# Substitutions in a nanobody against a phosphoribosyltransferase domain-containing protein

The target was a phosphoribosyltransferase domain-containing protein from Candidatus Colwellbacteria.

Target sequence: MCDRCFQAIPVHSTFFCSVCKARLPDNTKICHREAQFFLGAVSDYSSKELRDLIHSFKYSFSTEALHPLITLTETYVRHLDFDFTDFIVIPIPLHKTRERSRGFNQSAILGKSLARILNIPFFQDGLQRVANTDPQVRMRDRAAREENVSEAFTVRASLDRFQNKNIILVDDVFTSGATLREAVRVLKSCGAKKVVAFVIAKA

Starting nanobody, numbered sequentially along the chain: EVQLVESGGGVVQPGGSLRLSCVASRIPFGLLFMAWYRQTPGNQRDWLATITLLSWGKYADSVKGRFTVSRDNAKNTVYLQMNSLRPEDTALYYCRDNFEEYWGQGTLVTVSS

A model of the two together, with the target as the first chain:
Amino acid sequence: MCDRCFQAIPVHSTFFCSVCKARLPDNTKICHREAQFFLGAVSDYSSKELRDLIHSFKYSFSTEALHPLITLTETYVRHLDFDFTDFIVIPIPLHKTRERSRGFNQSAILGKSLARILNIPFFQDGLQRVANTDPQVRMRDRAAREENVSEAFTVRASLDRFQNKNIILVDDVFTSGATLREAVRVLKSCGAKKVVAFVIAKA
Amino acid sequence: EVQLVESGGGVVQPGGSLRLSCVASRIPFGLLFMAWYRQTPGNQRDWLATITLLSWGKYADSVKGRFTVSRDNAKNTVYLQMNSLRPEDTALYYCRDNFEEYWGQGTLVTVSS
């Protein structure tokens, strides 16, 4: 990617509402009461240059895409000027089919990068998709399906890890937010306090 | 394959200064996130500082205000400037690739009269 093309990628400076996607000029307030998390988005998915960069990262495994994404991410975090000291970072798990075909979880790489930028803990296995024969896990998974959720999340780590913890939940792109809302619901049921969903791009 | 080579250690009097260097080679993703640690005999390695890709430094309370981390990406090098050195700063100093978690071999700093 050329320097001019990279410099054309807009970098935001605020959180956004997880319901309507509007800017939150005061990063401490929500604009919709049903909002369960703040949305951190580095840039807009409408940027062609950003879409090309995200696409290259997903398919190449190369440093050529990772360095620019980390640069944009750190730029956004420094613009936010928000205190993440007491937060922990958890990536959203991929569907097993996509993880097998790609050989890695993009959200985990982005989440580890963010945790290193912020110098806070990273828990790669903080959330895990339910897919085993454990009766406790199968009962929770069954209940989530009956509540019309396409896929249930089971917290793998100790529940004490999330009790009274502030969490950054990392994904690559925010569109409808359905998957992120379900993950946030699970985290809050485990005692999480504030949740920030952190994405490279919002649609 | 990956090599992190620390240098710049030595003997210095209390109140003195030293500048450590860490030259990296063959790191798969290049210099992303680098850290400095130190270790005294019989103890775990203590974290001192990290530096991000855009040179944002963070420090342990024990060294904040006395130590400064910096980087020169063109030379694949990270630095630790140590000022106002104290006898308790005597240790083996390591740099670390904080993303892929590789360690250097260490450079010894001795602070004594």

All structures and binding outcomes reported here were computed, not measured.

## Step 1: L32→F

With L32→F in CDR1, the binder's predicted affinity fell sharply from that of the starting design, the first incumbent. L32 had rested against target H67 and I70, whereas the variant could not be placed reliably on the target. Phenylalanine is also hydrophobic, but its larger, rigid ring may not have fitted the space that leucine occupied.

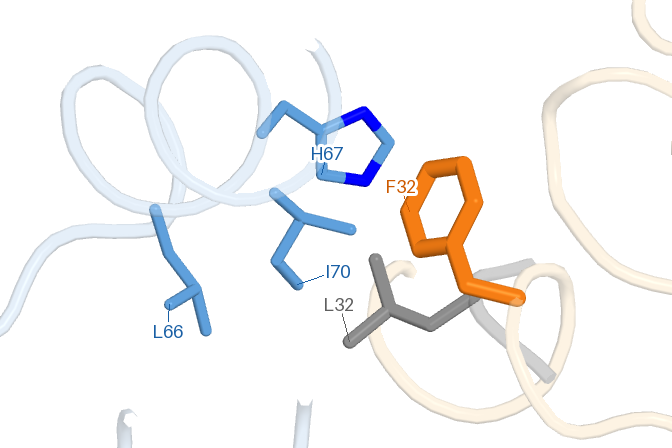
L32→F overlaid on the incumbent's pose near target L66, H67 and I70, with the old side chain gray, the new one orange and target residues blue. Dashes in these pictures mark polar contacts in a single prediction; some don't hold up in repeat predictions, and the text doesn't count them.

## Step 2: F33→Q

F33→Q, also in CDR1, was predicted to leave the binder holding the target far less tightly. F33 had lain against target I70, S113, R116 and I117, bridging helical segments that are distant in sequence. No dependable binding mode emerged with glutamine. A flexible polar amide was probably a poor replacement for a ring that covered the target's isoleucines.

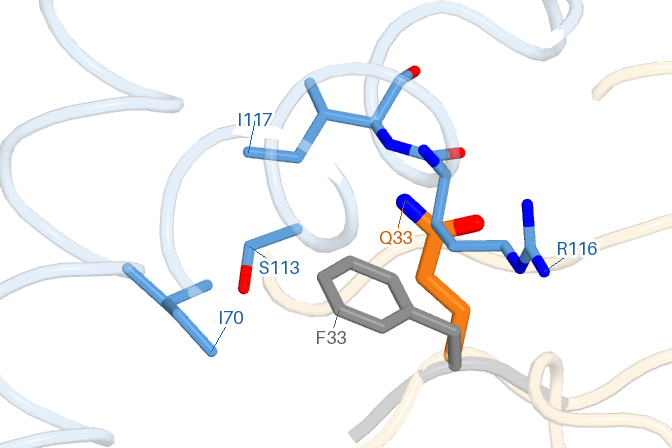
F33→Q overlaid on the incumbent's pose, with target I70, S113, R116 and I117.

## Step 3: L31→K

The binder carrying L31→K in CDR1 greatly underperformed the incumbent in predicted binding. L31 had only grazed target H67, yet the position of the lysine variant on the target was uncertain. So light a contact did not explain the loss, although a charge here may have disturbed the otherwise hydrophobic stretch of the loop.

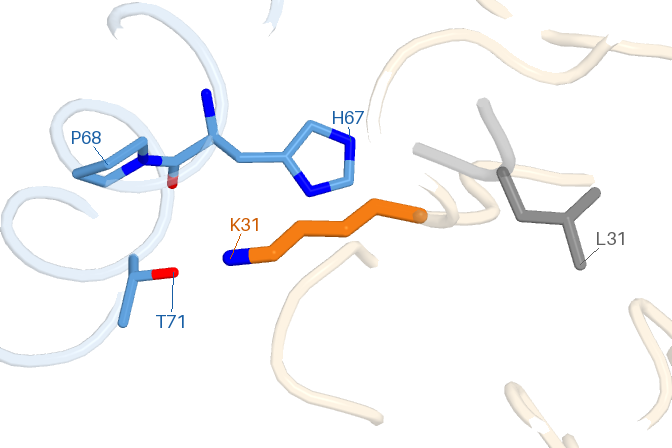
L31→K overlaid on the incumbent's pose, with target H67, P68 and T71.

## Step 4: W56→Y

When CDR2 carried W56→Y, computed affinity dropped steeply. The tryptophan had covered target V77, R78 and I117. Tyrosine retained only the contact with R78, and the binder shifted on the target. Aromatic character alone therefore seemed insufficient, and the broader indole was probably needed to reach the aliphatic residues.

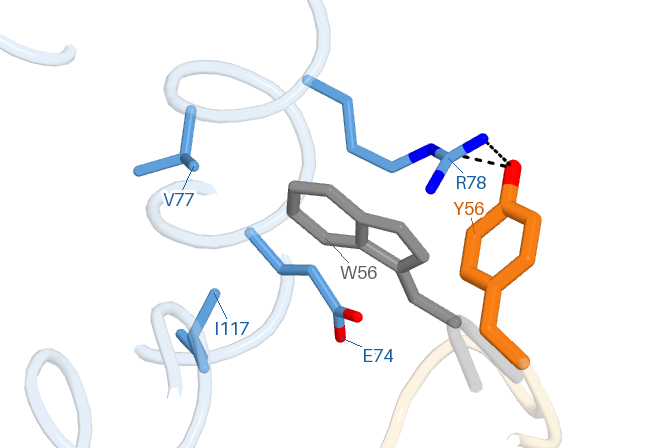
W56→Y with target E74, V77, R78 and I117.

## Step 5: F99→I

F99→I in CDR3 probably left the binder much weaker, according to the prediction. F99 had sat against target L66, K112 and S113 and formed a backbone hydrogen bond to K112. The isoleucine variant had no well-defined docking position. Its shorter, β-branched side chain presumably could not span a surface suited to a large, flat ring.

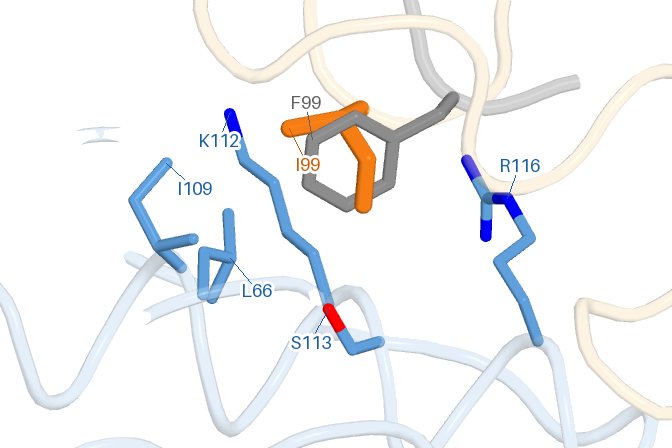
F99→I with target L66, I109, K112, S113 and R116.

## Step 6: L53→I

The variant with L53→I in CDR2 fell far behind the incumbent in modelled binding. L53 had contacted target H67 and I70, the same residues as binder L32, but the variant's complex could not be modelled with confidence. Because leucine and isoleucine are isomers, the result suggested that this site depended on leucine's particular shape and reach.

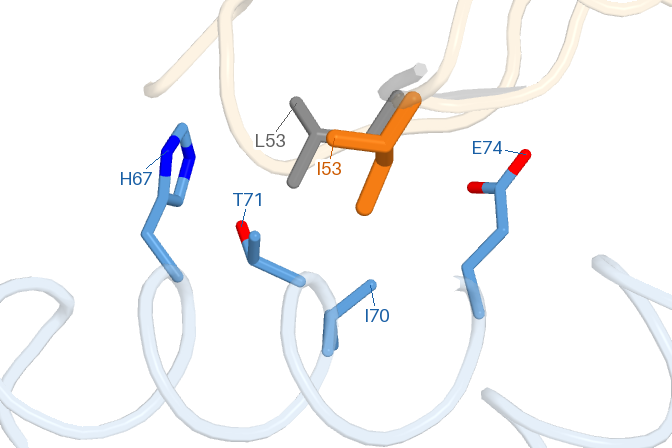
L53→I overlaid on the incumbent's pose, with target H67, I70, T71 and E74.

## Step 7: L54→F

With L54→F in CDR2, the expected affinity declined markedly. L54 had nestled against target T71 and E74, with a backbone hydrogen bond to E74. No credible arrangement was found for the variant. The bulkier ring may have fitted poorly against the target helix, making the close approach of the backbone harder to maintain.

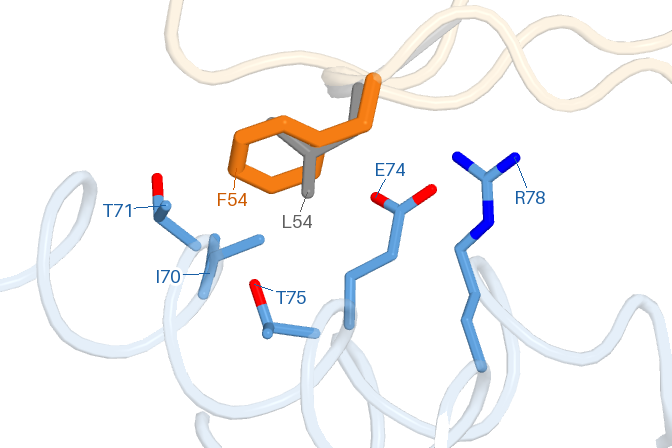
L54→F overlaid on the incumbent's pose, with target I70, T71, E74, T75 and R78.

## Step 8: L53→S

L53→S was likewise predicted to loosen binding severely. In place of leucine's contacts with target H67 and I70, the model offered no trustworthy interface. Serine is small and polar and would have removed most of the nonpolar surface. Together with step 6, this pointed to a need for both hydrophobic bulk and a matching shape.

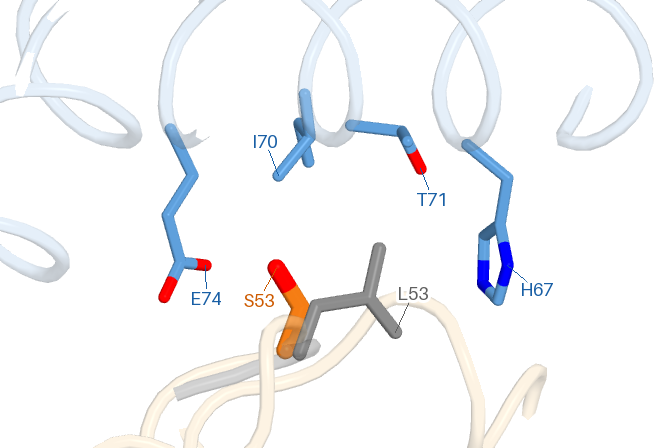
L53→S overlaid on the incumbent's pose, with target H67, I70, T71 and E74.

## Step 9: E101→Q

The binder carrying E101→Q in CDR3 trailed the incumbent by a wide margin in predicted binding. E101 had formed a salt bridge with target R116, and the glutamine variant could not be positioned with any certainty. Glutamine keeps nearly the same size and shape but lacks the negative charge, so the charge pairing was probably important.

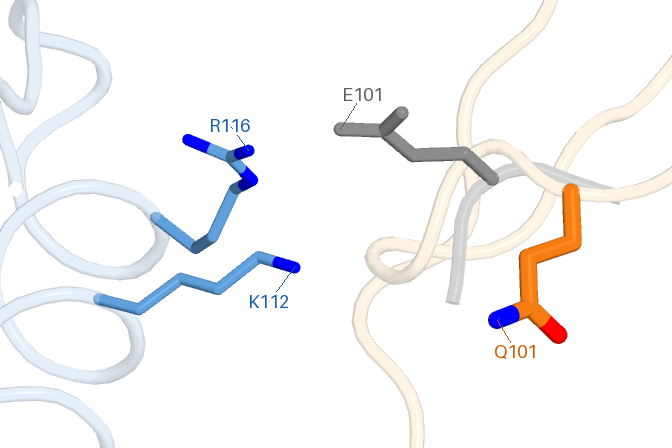
E101→Q overlaid on the incumbent's pose, with target K112 and R116.

## Step 10: T50→I

When T50→I was introduced in CDR2, computed affinity fell a long way. T50 had made only a glancing contact with N119, in a target loop, and the variant's binding mode was unresolved. The contacts gave no clear explanation. Losing the hydroxyl or adding bulk may have unsettled neighbouring binder residues.

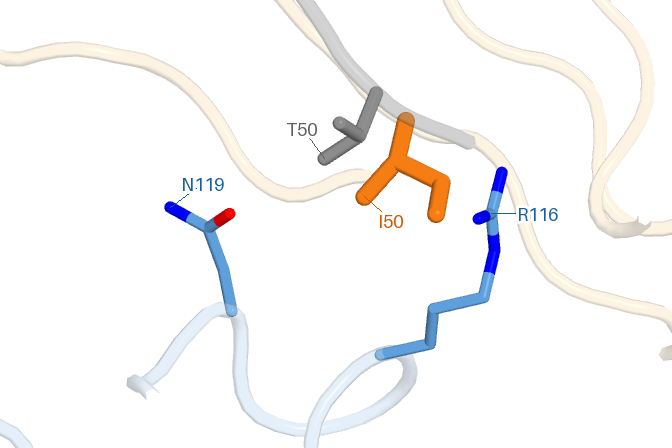
T50→I with target R116 and N119.

## Step 11: F29→Y

F29→Y in CDR1 was predicted to leave the binder holding the target more tightly. F29 had leaned on target L66, whereas Y29 lay against T63, and the backbone hydrogen bond to H67 was preserved. The added hydroxyl may have suited the more polar surroundings of the threonine, although no new hydrogen bond was identified. This variant became the incumbent.

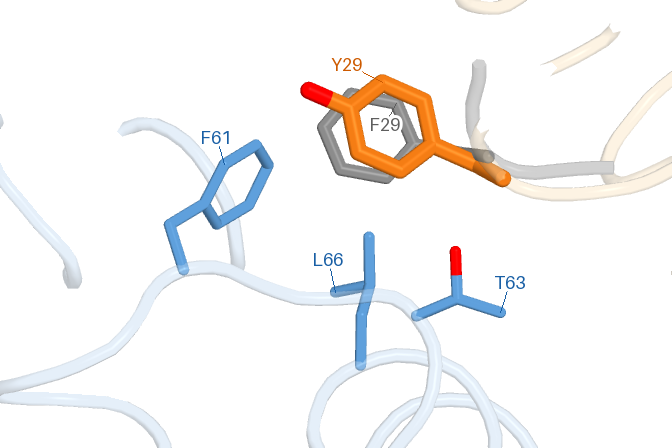
F29→Y with target F61, T63 and L66.

## Step 12: F99→W

The binder with F99→W added outperformed the new incumbent in modelled binding. W99 kept phenylalanine's contacts with target L66, K112 and S113, along with the backbone hydrogen bond to K112, and also reached I109. The larger ring system probably buried more nonpolar surface, consistent with the predicted loss for the smaller isoleucine in step 5. The design with both Y29 and W99 became the incumbent.

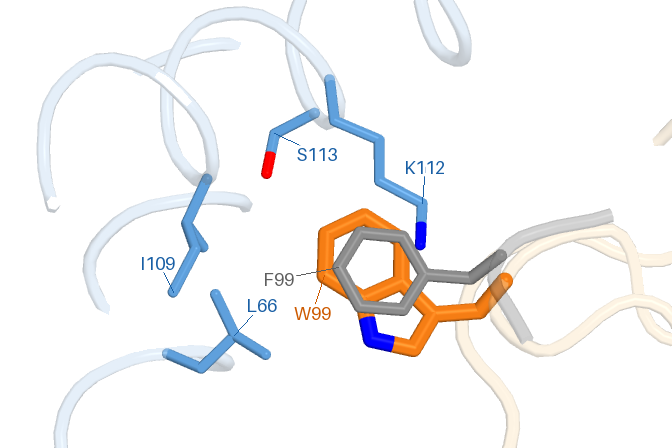
F99→W with target L66, I109, K112 and S113.

## Step 13: K58→T

With K58→T in CDR2, predicted affinity fell, and the substitution was not kept. Threonine still touched target N119, as lysine had, but binder W56 lost its contact with target I117. A long or positively charged side chain at position 58 may have helped to keep the nearby tryptophan seated.

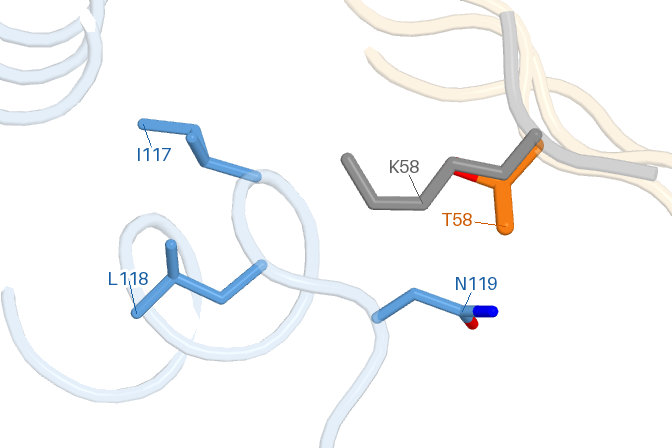
K58→T with target I117, L118 and N119.

## Step 14: K58→R

K58→R probably left the binder holding the target about as tightly as before, by the computed comparison. Arginine maintained lysine's contact with target N119 and added hydrogen bonds to the backbone of I117 and L118, at the end of a helix. Elsewhere, binder Y29 picked up contacts with target T63 and L66 that the incumbent's model lacked.

These additions brought no clear predicted benefit, perhaps because exposed hydrogen bonds largely replace those made with water. Either long, basic residue seemed to serve, and the incumbent retained K58.

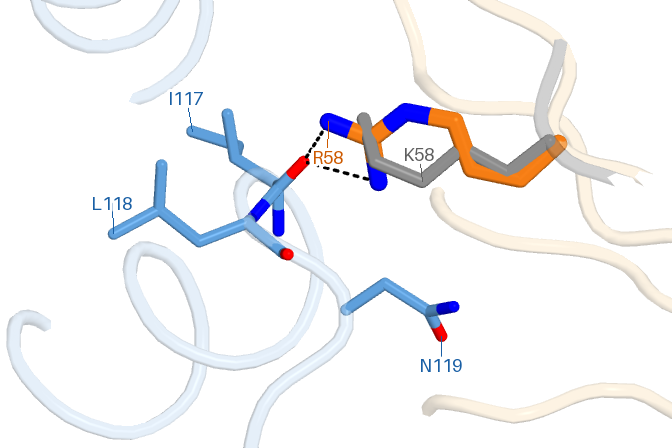
K58→R with target I117, L118 and N119.

## Step 15: L54→V

The binder carrying L54→V performed far below the incumbent in predicted binding and was set aside. Valine still touched target T71 and E74, but the backbone hydrogen bonds that L54 made to E74 and R78 in the incumbent disappeared. Binder T52 also lost contact with target I117, and binder W99 with target L66. The shorter, β-branched residue may have altered how the loop sat on the helix. With step 7, this suggested a close fit to leucine that neither a larger nor a smaller hydrophobic residue reproduced.

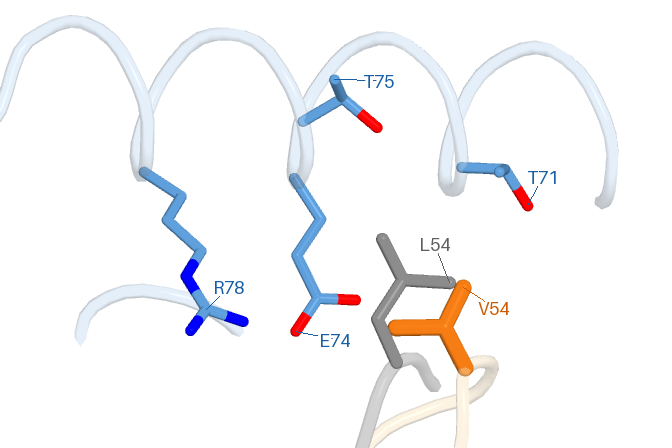
L54→V with target T71, E74, T75 and R78.

## Final design

The best design overall was the incumbent from step 12, carrying F29→Y and F99→W. It was predicted to bind better than the starting nanobody, and its interface was modelled with confidence.

Final sequence: EVQLVESGGGVVQPGGSLRLSCVASRIPYGLLFMAWYRQTPGNQRDWLATITLLSWGKYADSVKGRFTVSRDNAKNTVYLQMNSLRPEDTALYYCRDNWEEYWGQGTLVTVSS

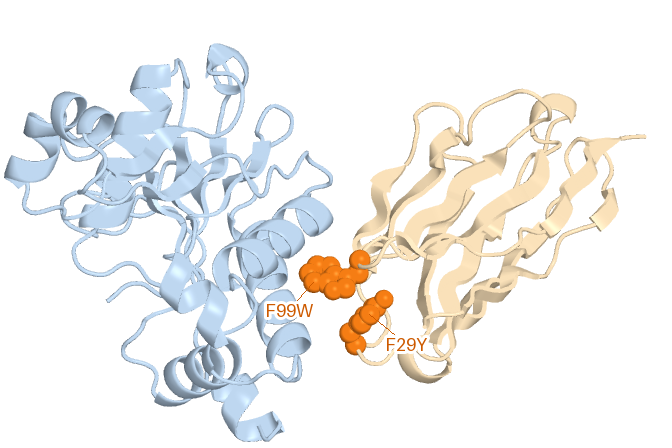
The whole final complex, with the target pale blue, the binder pale orange and the side chains that differ from the start as orange spheres.

## What the predictions favored

The predictions favored a closely fitted hydrophobic surface against the target's helical stretches at L66–R78 and I109–L118. On the binder, this meant leucines at 32 and 53 over target H67 and I70, and leucine at 54 against T71 and E74. Aromatic residues supplied the broad contacts: F33 across target I70, S113, R116 and I117, W56 against R78 and I117, and W99 across L66, I109, K112 and S113. Tyrosine was preferred to phenylalanine at binder position 29, although its contacts varied between models and were not prominent in the final one.

The favored polar interactions centered on target R116 and E74. R116 formed a salt bridge with binder E101 and a hydrogen bond with the backbone of binder N98. E74 was hydrogen bonded to binder T52 and to the backbone of binder L54. Neither T52 nor N98 was varied. Near target N119, either lysine or arginine suited binder position 58.

The predictions argued against reshaping the binder's interface leucines, shrinking the aromatics at 56 and 99, placing polar residues at 33 or 53, neutralizing E101, or shortening K58 to threonine. Even the lightly contacting L31 and T50 did not tolerate the replacements tried. The modelled gains came only from enlarging an existing aromatic side chain while preserving its residue's backbone hydrogen bond to the target.